# Minibinder design against an SCP2 domain-containing protein from Alcaligenaceae

Target sequence: MEPQAMPARDMSGAQLAQRFCSRALSFSRPRLVNMDMLLRFGAHPVLVRIRDGRVASAETPAAPLPSCDVSLQASEQAWSRFWLAVPEAGWHDIFALSKRGELSIQGNLQPLMAHLQFVKDLLAIPREAQA

Starting binder: GKKVRKAAEKVLKKIEKLAKQPNVDENAILQELLKFVIKFGDKYDKEYIKELFMKVIKLVGNPELKRFIINLFESFMDDDEEERQ

In silico complex, binder last:
């Protein structure tokens, strides 16, 4: 069952960042993934440092424009809909969000594409449990 | 439509130039493909976008980059799939 659309889920960028950071530090895969990824939940940034397939850190950067390999920015609504237990079509995948104009991908696409499933799995860890 | 086809032809020409450089800038190729599908994704002619990606894949020598381009294409063409299981 598609849950009722939750477009009015009003998580702030800070709340979205907190949810992601709290879950990311336990994320790992047996893959040699090394990259720095900047996520922006609305205006709220989180710099994710990935080393040897493990999230070594996930935190709000001290600098407003931190160094990173690739960045992914979307509105609070887009992330909230992406993190529903069963997201609607078009809101379920970062490239679907990009196609809708809801998510911007900038920087070096090569590490993103090289480890695409890793990144998709990582970005989905805040997703709600199925009802 | 005709505007999407003209834009796709321009993107292909840009990518052909990039692919023929002595030191191929593979990130620039991925960025051009991504920009195109983002701009025209909701209005795209699926077969024309497929043709563009297939032509780009033929221009690229690196097998890993071919895989990245295929992954990008499939993600955009399959973005409304509840059936990805």
């Amino acid at each position: 069952m598609e849950p009722q659309a939750m477009p009015a889920r009003d998580m702030s960028g800070a709340q979205l960042a907190q949810r992601f950071c709290s879950r990311a530090l336990s994320f790992s895969r047996p893959r040699l993934v090394n990259m720095d990824m900047l996520l922006r939940f609305g205006a709220h940034p989180v710099l994710v440092r990935i080393r040897d397939g493990r999230v070594a850190s996930a935190e709000t950067p001290a600098a407003p424009l931190p160094s990173c390999d690739v960045s992914l920015q979307a509105s609070e609504q887009a992330w909230s809909r992406f993190w529903l237990a069963v997201p609607e079509a078009g809101w379920h995948d970062i490239f679907a969000l990009s196609k809708r104009g809801e998510l911007s991908i900038q920087g070096n696409l090569q590490p993103l594409m090289a480890h695409l499933q890793f990144v998709k799995d990582l970005l989905a860890i805040p997703r709600e449990a199925q009802a | 439509g005709k505007k999407v086809r003209k834009a796709a032809e321009k993107v292909l020409k840009k990518i052909e130039k990039l692919a023929k450089q002595p030191n191929v800038d593979e990130n620039a190729i991925l960025q051009e493909l991504l920009k195109f599908v983002i701009k025209f994704g909701d209005k795209y002619d699926k077969e024309y976008i497929k043709e563009l990606f297939m032509k780009v894949i033929k221009l690229v020598g690196n097998p890993e980059l071919k895989r990245f381009i295929i992954n990008l294409f499939e993600s955009f063409m399959d973005d409304d799939e509840e059936e990805r299981q």

All structures and binding outcomes described here came from computational prediction, not from measurement.

## The hydrophobic patch around target F95 and M113

The first candidate, L34K+L72I, was predicted to weaken binding relative to the starting design, and its placement on the target was uncertain. Binder L34, in helix 2, had rested against target F95, I105 and L109, while L72, in helix 4, met F95 and M113. Burying a charged lysine among nonpolar side chains is usually costly, but the isoleucine may also have contributed.

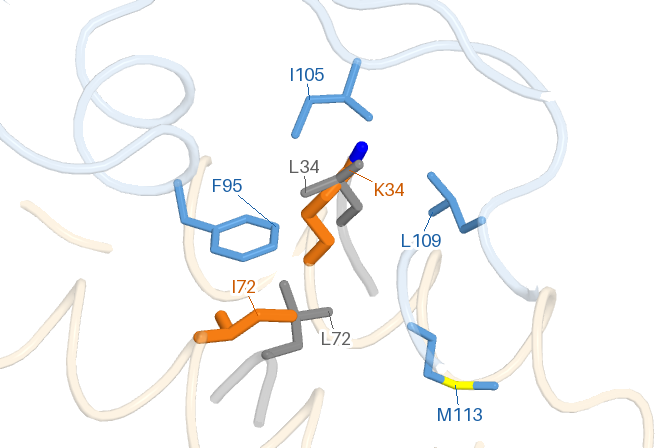
L34K+L72I near target F95, I105, L109 and M113, with old side chains in gray, new ones in orange and target residues in blue. These views use one predicted model apiece and draw its polar contacts as dashes; the text counts only contacts that most of the models share.

L34F was predicted to stabilize the complex and became the reference. The phenylalanine kept leucine's partners, target F95, I105 and L109, and its broad ring probably filled the space between them better. Elsewhere, binder E26 gained a hydrogen bond to target Q110 and binder N71 one to the backbone of M113, while binder S75 lost its bond to K120.

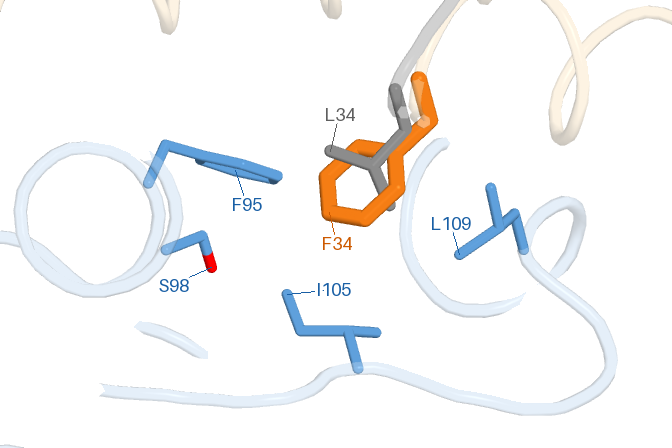
L34F among target F95, S98, I105 and L109.

Predicted affinity held steady with D80H, in helix 5. The aspartate's salt bridge to target K99 gave way to a glancing histidine contact, and binder F76 lost touch with F95 and K99. Binder E83 formed its own salt bridge to the lysine, which may have compensated.

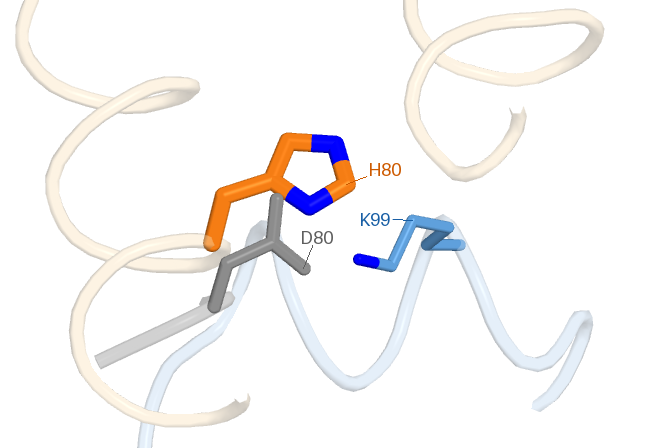
D80H beside target K99.

With L72M, predicted affinity rose, and this candidate became the reference. Methionine lay against target M113 as leucine had, while binder F34 now also reached M113 and S75 regained its hydrogen bond to K120. The flexible, unbranched side chain may have let the surrounding residues settle more closely.

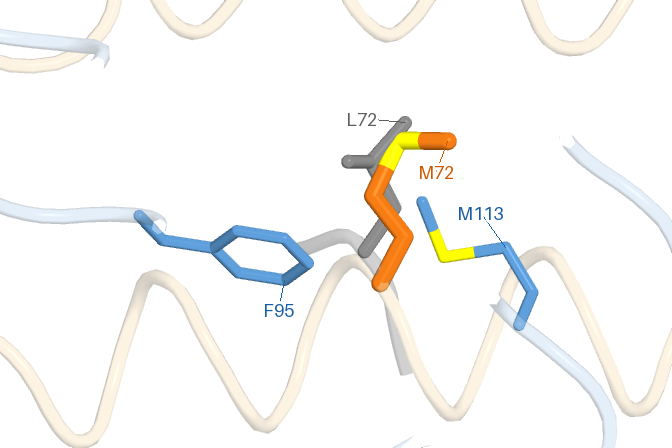
L72M with target F95 and M113.

## The polar edges near target Q110, K99 and G107

E26K, in helix 2, was predicted to strengthen binding and was carried forward. The glutamate had hydrogen-bonded to target Q110, whereas the lysine simply leaned against it, and binder F34 no longer reached M113. These contacts did not explain the gain.

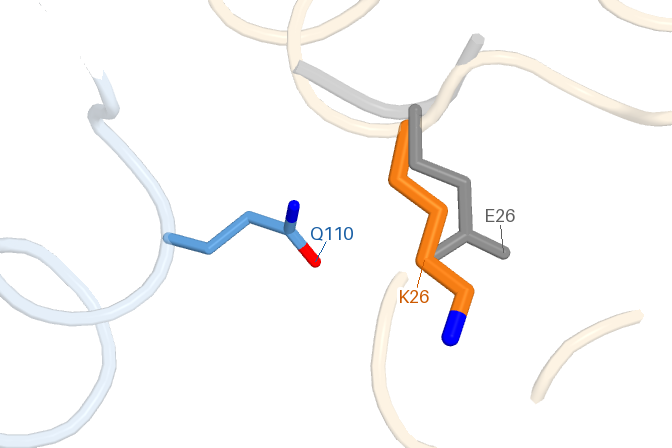
E26K next to target Q110.

D79H left the predicted stability of the complex essentially unchanged and was not kept. In the loop after helix 4, the aspartate had made a hydrogen bond to target H92 and a salt bridge to K99. Histidine instead lay against F95, A96 and K99 and hydrogen-bonded to the lysine, apparently an even trade of charge pairing for surface contact.

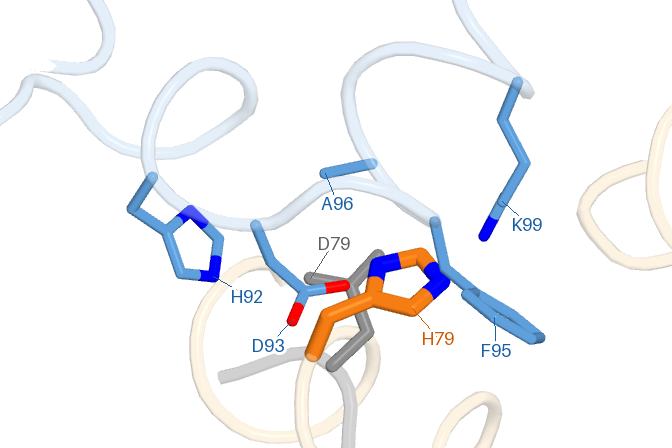
D79H with target H92, D93, F95, A96 and K99.

N27R was predicted to destabilize the complex severely, leaving no reliable binding arrangement. The asparagine, in helix 2, had hydrogen-bonded to the backbone of target G107 and L109 and touched N108. Its short amide can both donate and accept hydrogen bonds, a close fit that the long, charged arginine probably could not reproduce.

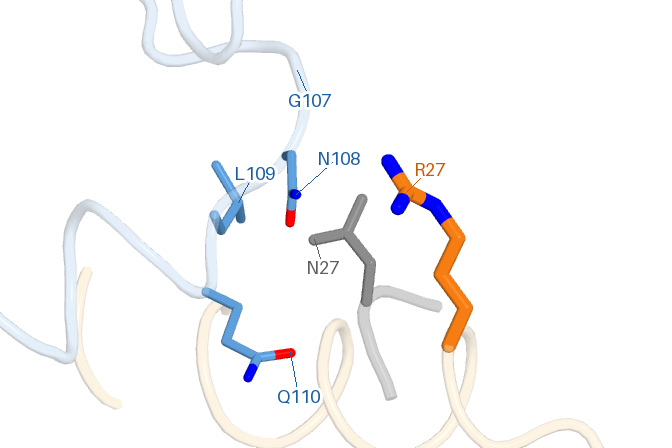
N27R facing target G107, N108, L109 and Q110.

D80E made no appreciable difference to predicted affinity, so the reference stood. The aspartate by now only grazed target H92, and the longer glutamate reached K99 to form a salt bridge. Such pairs often add little when exposed to water, which may have been the case here.

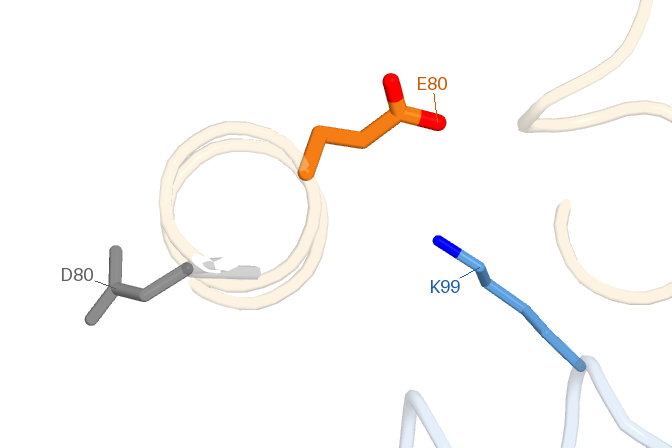
D80E near target K99, with the old binder superimposed on the new pose.

## The contacts with target M113, L109 and Q110

Predicted affinity fell sharply with M72V, and the binder could not be placed with confidence. Methionine had rested on target M113. Valine is also nonpolar, but it is short and branches next to the backbone, so it probably lacked the reach of methionine or leucine and suited the helix less well.

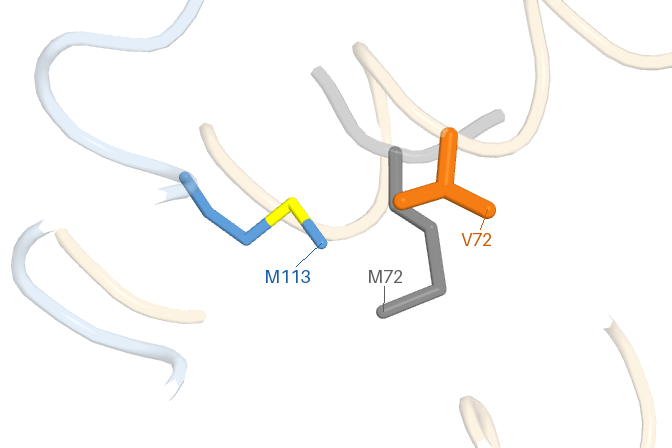
M72V near target M113, with the variant superimposed on the earlier design's pose.

N27S+R84M was predicted to weaken binding greatly, with no dependable pose. Binder R84, in helix 5, had made no consistent target contact, whereas N27 had bonded to the backbone of G107 and L109. Serine's inability to replace the amide was the likelier cause, although the paired swaps left this unproven.

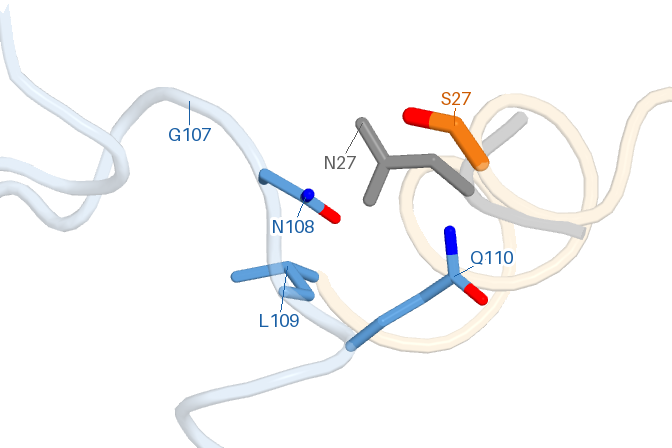
N27S by target G107, N108, L109 and Q110, with the variant superimposed on the earlier design's pose.

For L30Y, the prediction was a much less stable complex of uncertain geometry. The leucine, in helix 2, had nestled against target L109 and Q110. Tyrosine's rigid ring and polar hydroxyl may not have fitted a space suited to a compact aliphatic side chain.

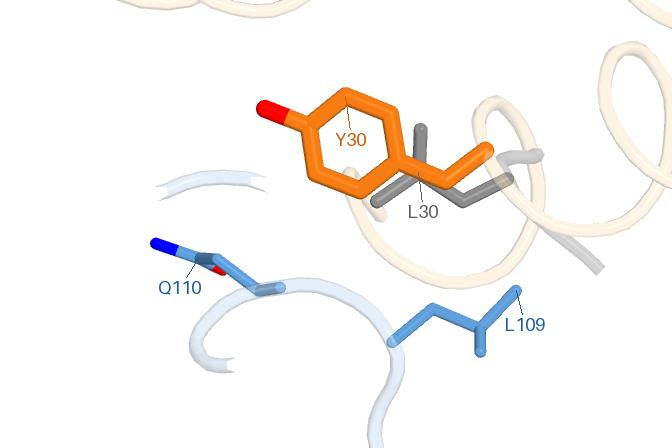
L30Y against target L109 and Q110.

## The face around target F95 and K99

F76T+E81A raised predicted affinity and became the reference. At position 76, in helix 4, phenylalanine had lain against target F95 and K99. Threonine kept the F95 contact and hydrogen-bonded to K99 through its own backbone, while binder S75 lost its bond to K120. Position 81, in helix 5, had no lasting target contact before or after. The smaller residue at 76 may have let the lysine approach, but neither swap was tested alone.

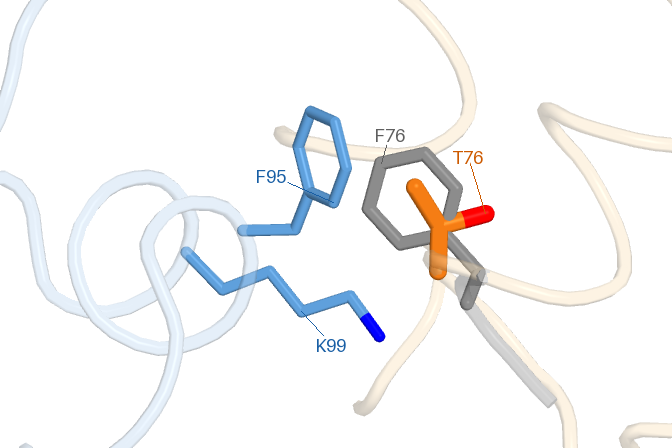
F76T with target F95 and K99.

N71D+S75W, both in helix 4, was predicted to bind about as well as the reference and was set aside. Serine had touched only target F95, whereas tryptophan spread over I94, F95, M113 and L116 and hydrogen-bonded to D93. Binder V37 and I38 also reached F95, and D79 bonded to H92. However, the aspartate at 71 lost asparagine's hydrogen bond to the M113 backbone, and T76 lost its bond to K99. Gains and losses may have cancelled.

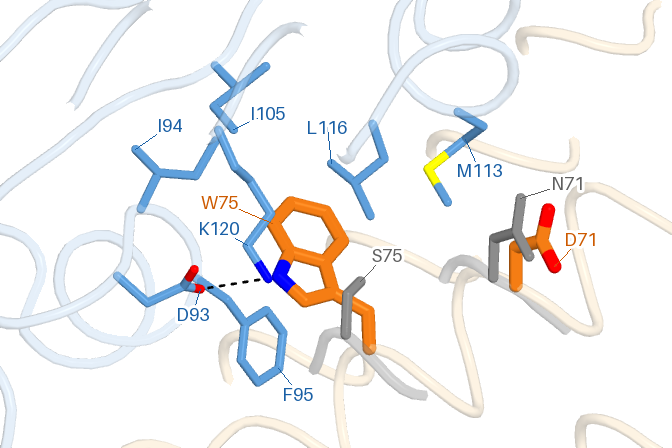
S75W and N71D with target D93, I94, F95, I105, M113, L116 and K120.

Predicted binding was likewise level with the reference for D78E+D79H, which was not adopted. Neither loop position engaged the target consistently, before or after the swaps. D79 had already lost its earlier contacts in this reference, so there was presumably little to disturb.

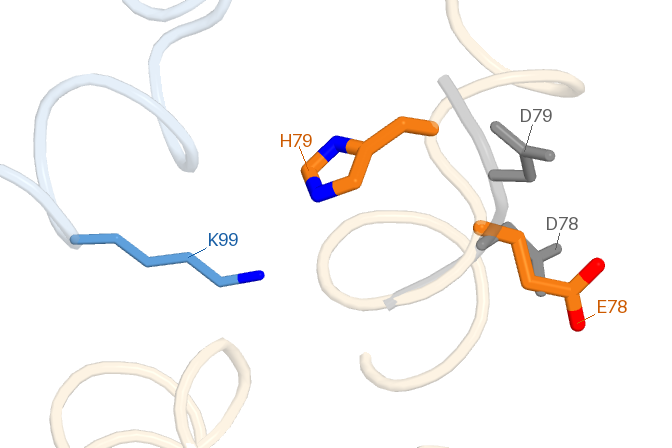
D79H and D78E near target K99.

## The nonpolar surface across target F95, L109 and L116

F34I caused a steep fall in predicted affinity and left the pose in doubt. The phenylalanine had sat against target F95, I105 and L109. Isoleucine is hydrophobic too, but being smaller and branched near the backbone, it probably could not fill the same space. Since leucine had supported a bound pose in the starting design, shape seemed to matter as well as size.

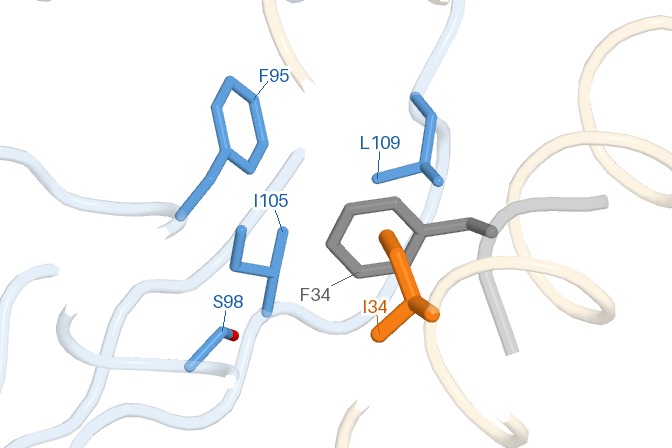
F34I among target F95, S98, I105 and L109.

S75L was predicted to destabilize the complex. Leucine kept serine's contact with target F95 and added L116, and binder D79 formed a salt bridge to K99, but T76 lost its backbone bond to that lysine. Simple crowding was an unlikely explanation, because the larger tryptophan had been tolerated alongside N71D. That candidate had also lost the T76 bond, so the cause remained unclear.

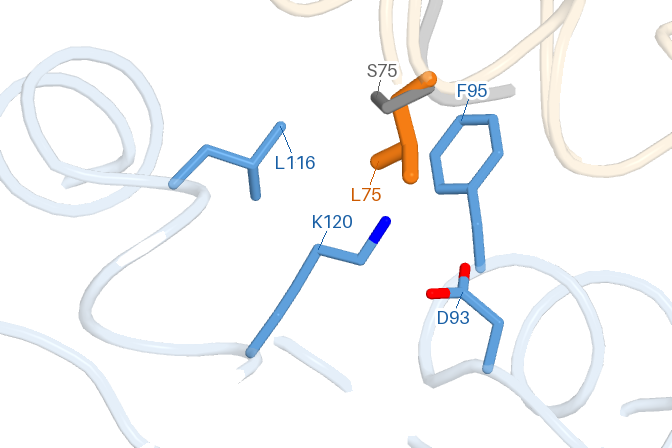
S75L with target D93, F95, L116 and K120.

L30M was predicted to weaken binding substantially, and no trustworthy pose emerged. Leucine had fitted against target L109 and Q110, and methionine offered similar bulk in an unbranched, more flexible form. Together with the tyrosine result, this suggested that the site depended on leucine's particular shape.

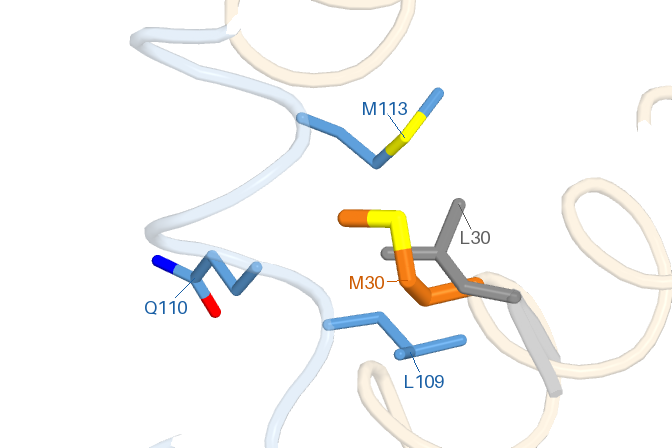
L30M with target L109, Q110 and M113.

## The resulting complex

The best design overall carried E26K+L34F+L72M+F76T+E81A. It was predicted to bind far more strongly than the starting design, and its interface was modelled with confidence.

Final binder: GKKVRKAAEKVLKKIEKLAKQPNVDKNAILQELFKFVIKFGDKYDKEYIKELFMKVIKLVGNPELKRFIINMFESTMDDDAEERQ

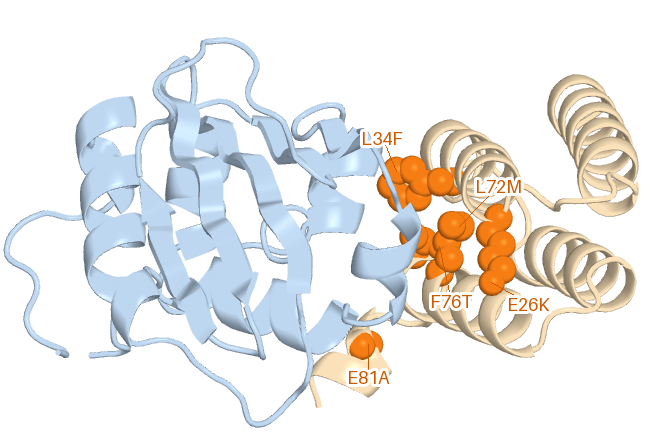
The whole final complex, with the target in pale blue, the binder in pale orange and side chains that differ from the start as orange spheres.

## What the target wants from a binder

The predictions favored an interface carried by binder helices 2 and 4. Its nonpolar center called for an aromatic F34 against target F95, I105 and L109, a leucine at 30 against L109 and Q110, and a long, flexible M72 on M113. Binder F68 covered target Q110, M113 and A114, and I38 met S98 and K99, though neither was varied.

Around this center, the modelled complex relied on amides that bonded to the target's backbone: N27 to G107 and L109, Q31 to G107, and N71 to M113. Of these, only N27 was swapped alone. Lysine was preferred to glutamate at 26, serine sufficed at 75, and threonine at 76 was favored in combination with A81. Binder D42 paired with target K99 in the final model, but swaps at 78 to 80 made little difference even when they altered salt bridges to that lysine.

The predictions argued against isoleucine at 34, valine at 72, tyrosine or methionine at 30, leucine at 75, replacing N27, and probably burying a charge at 34. They favored side chains shaped to each site over simply adding hydrophobic bulk or more contacts.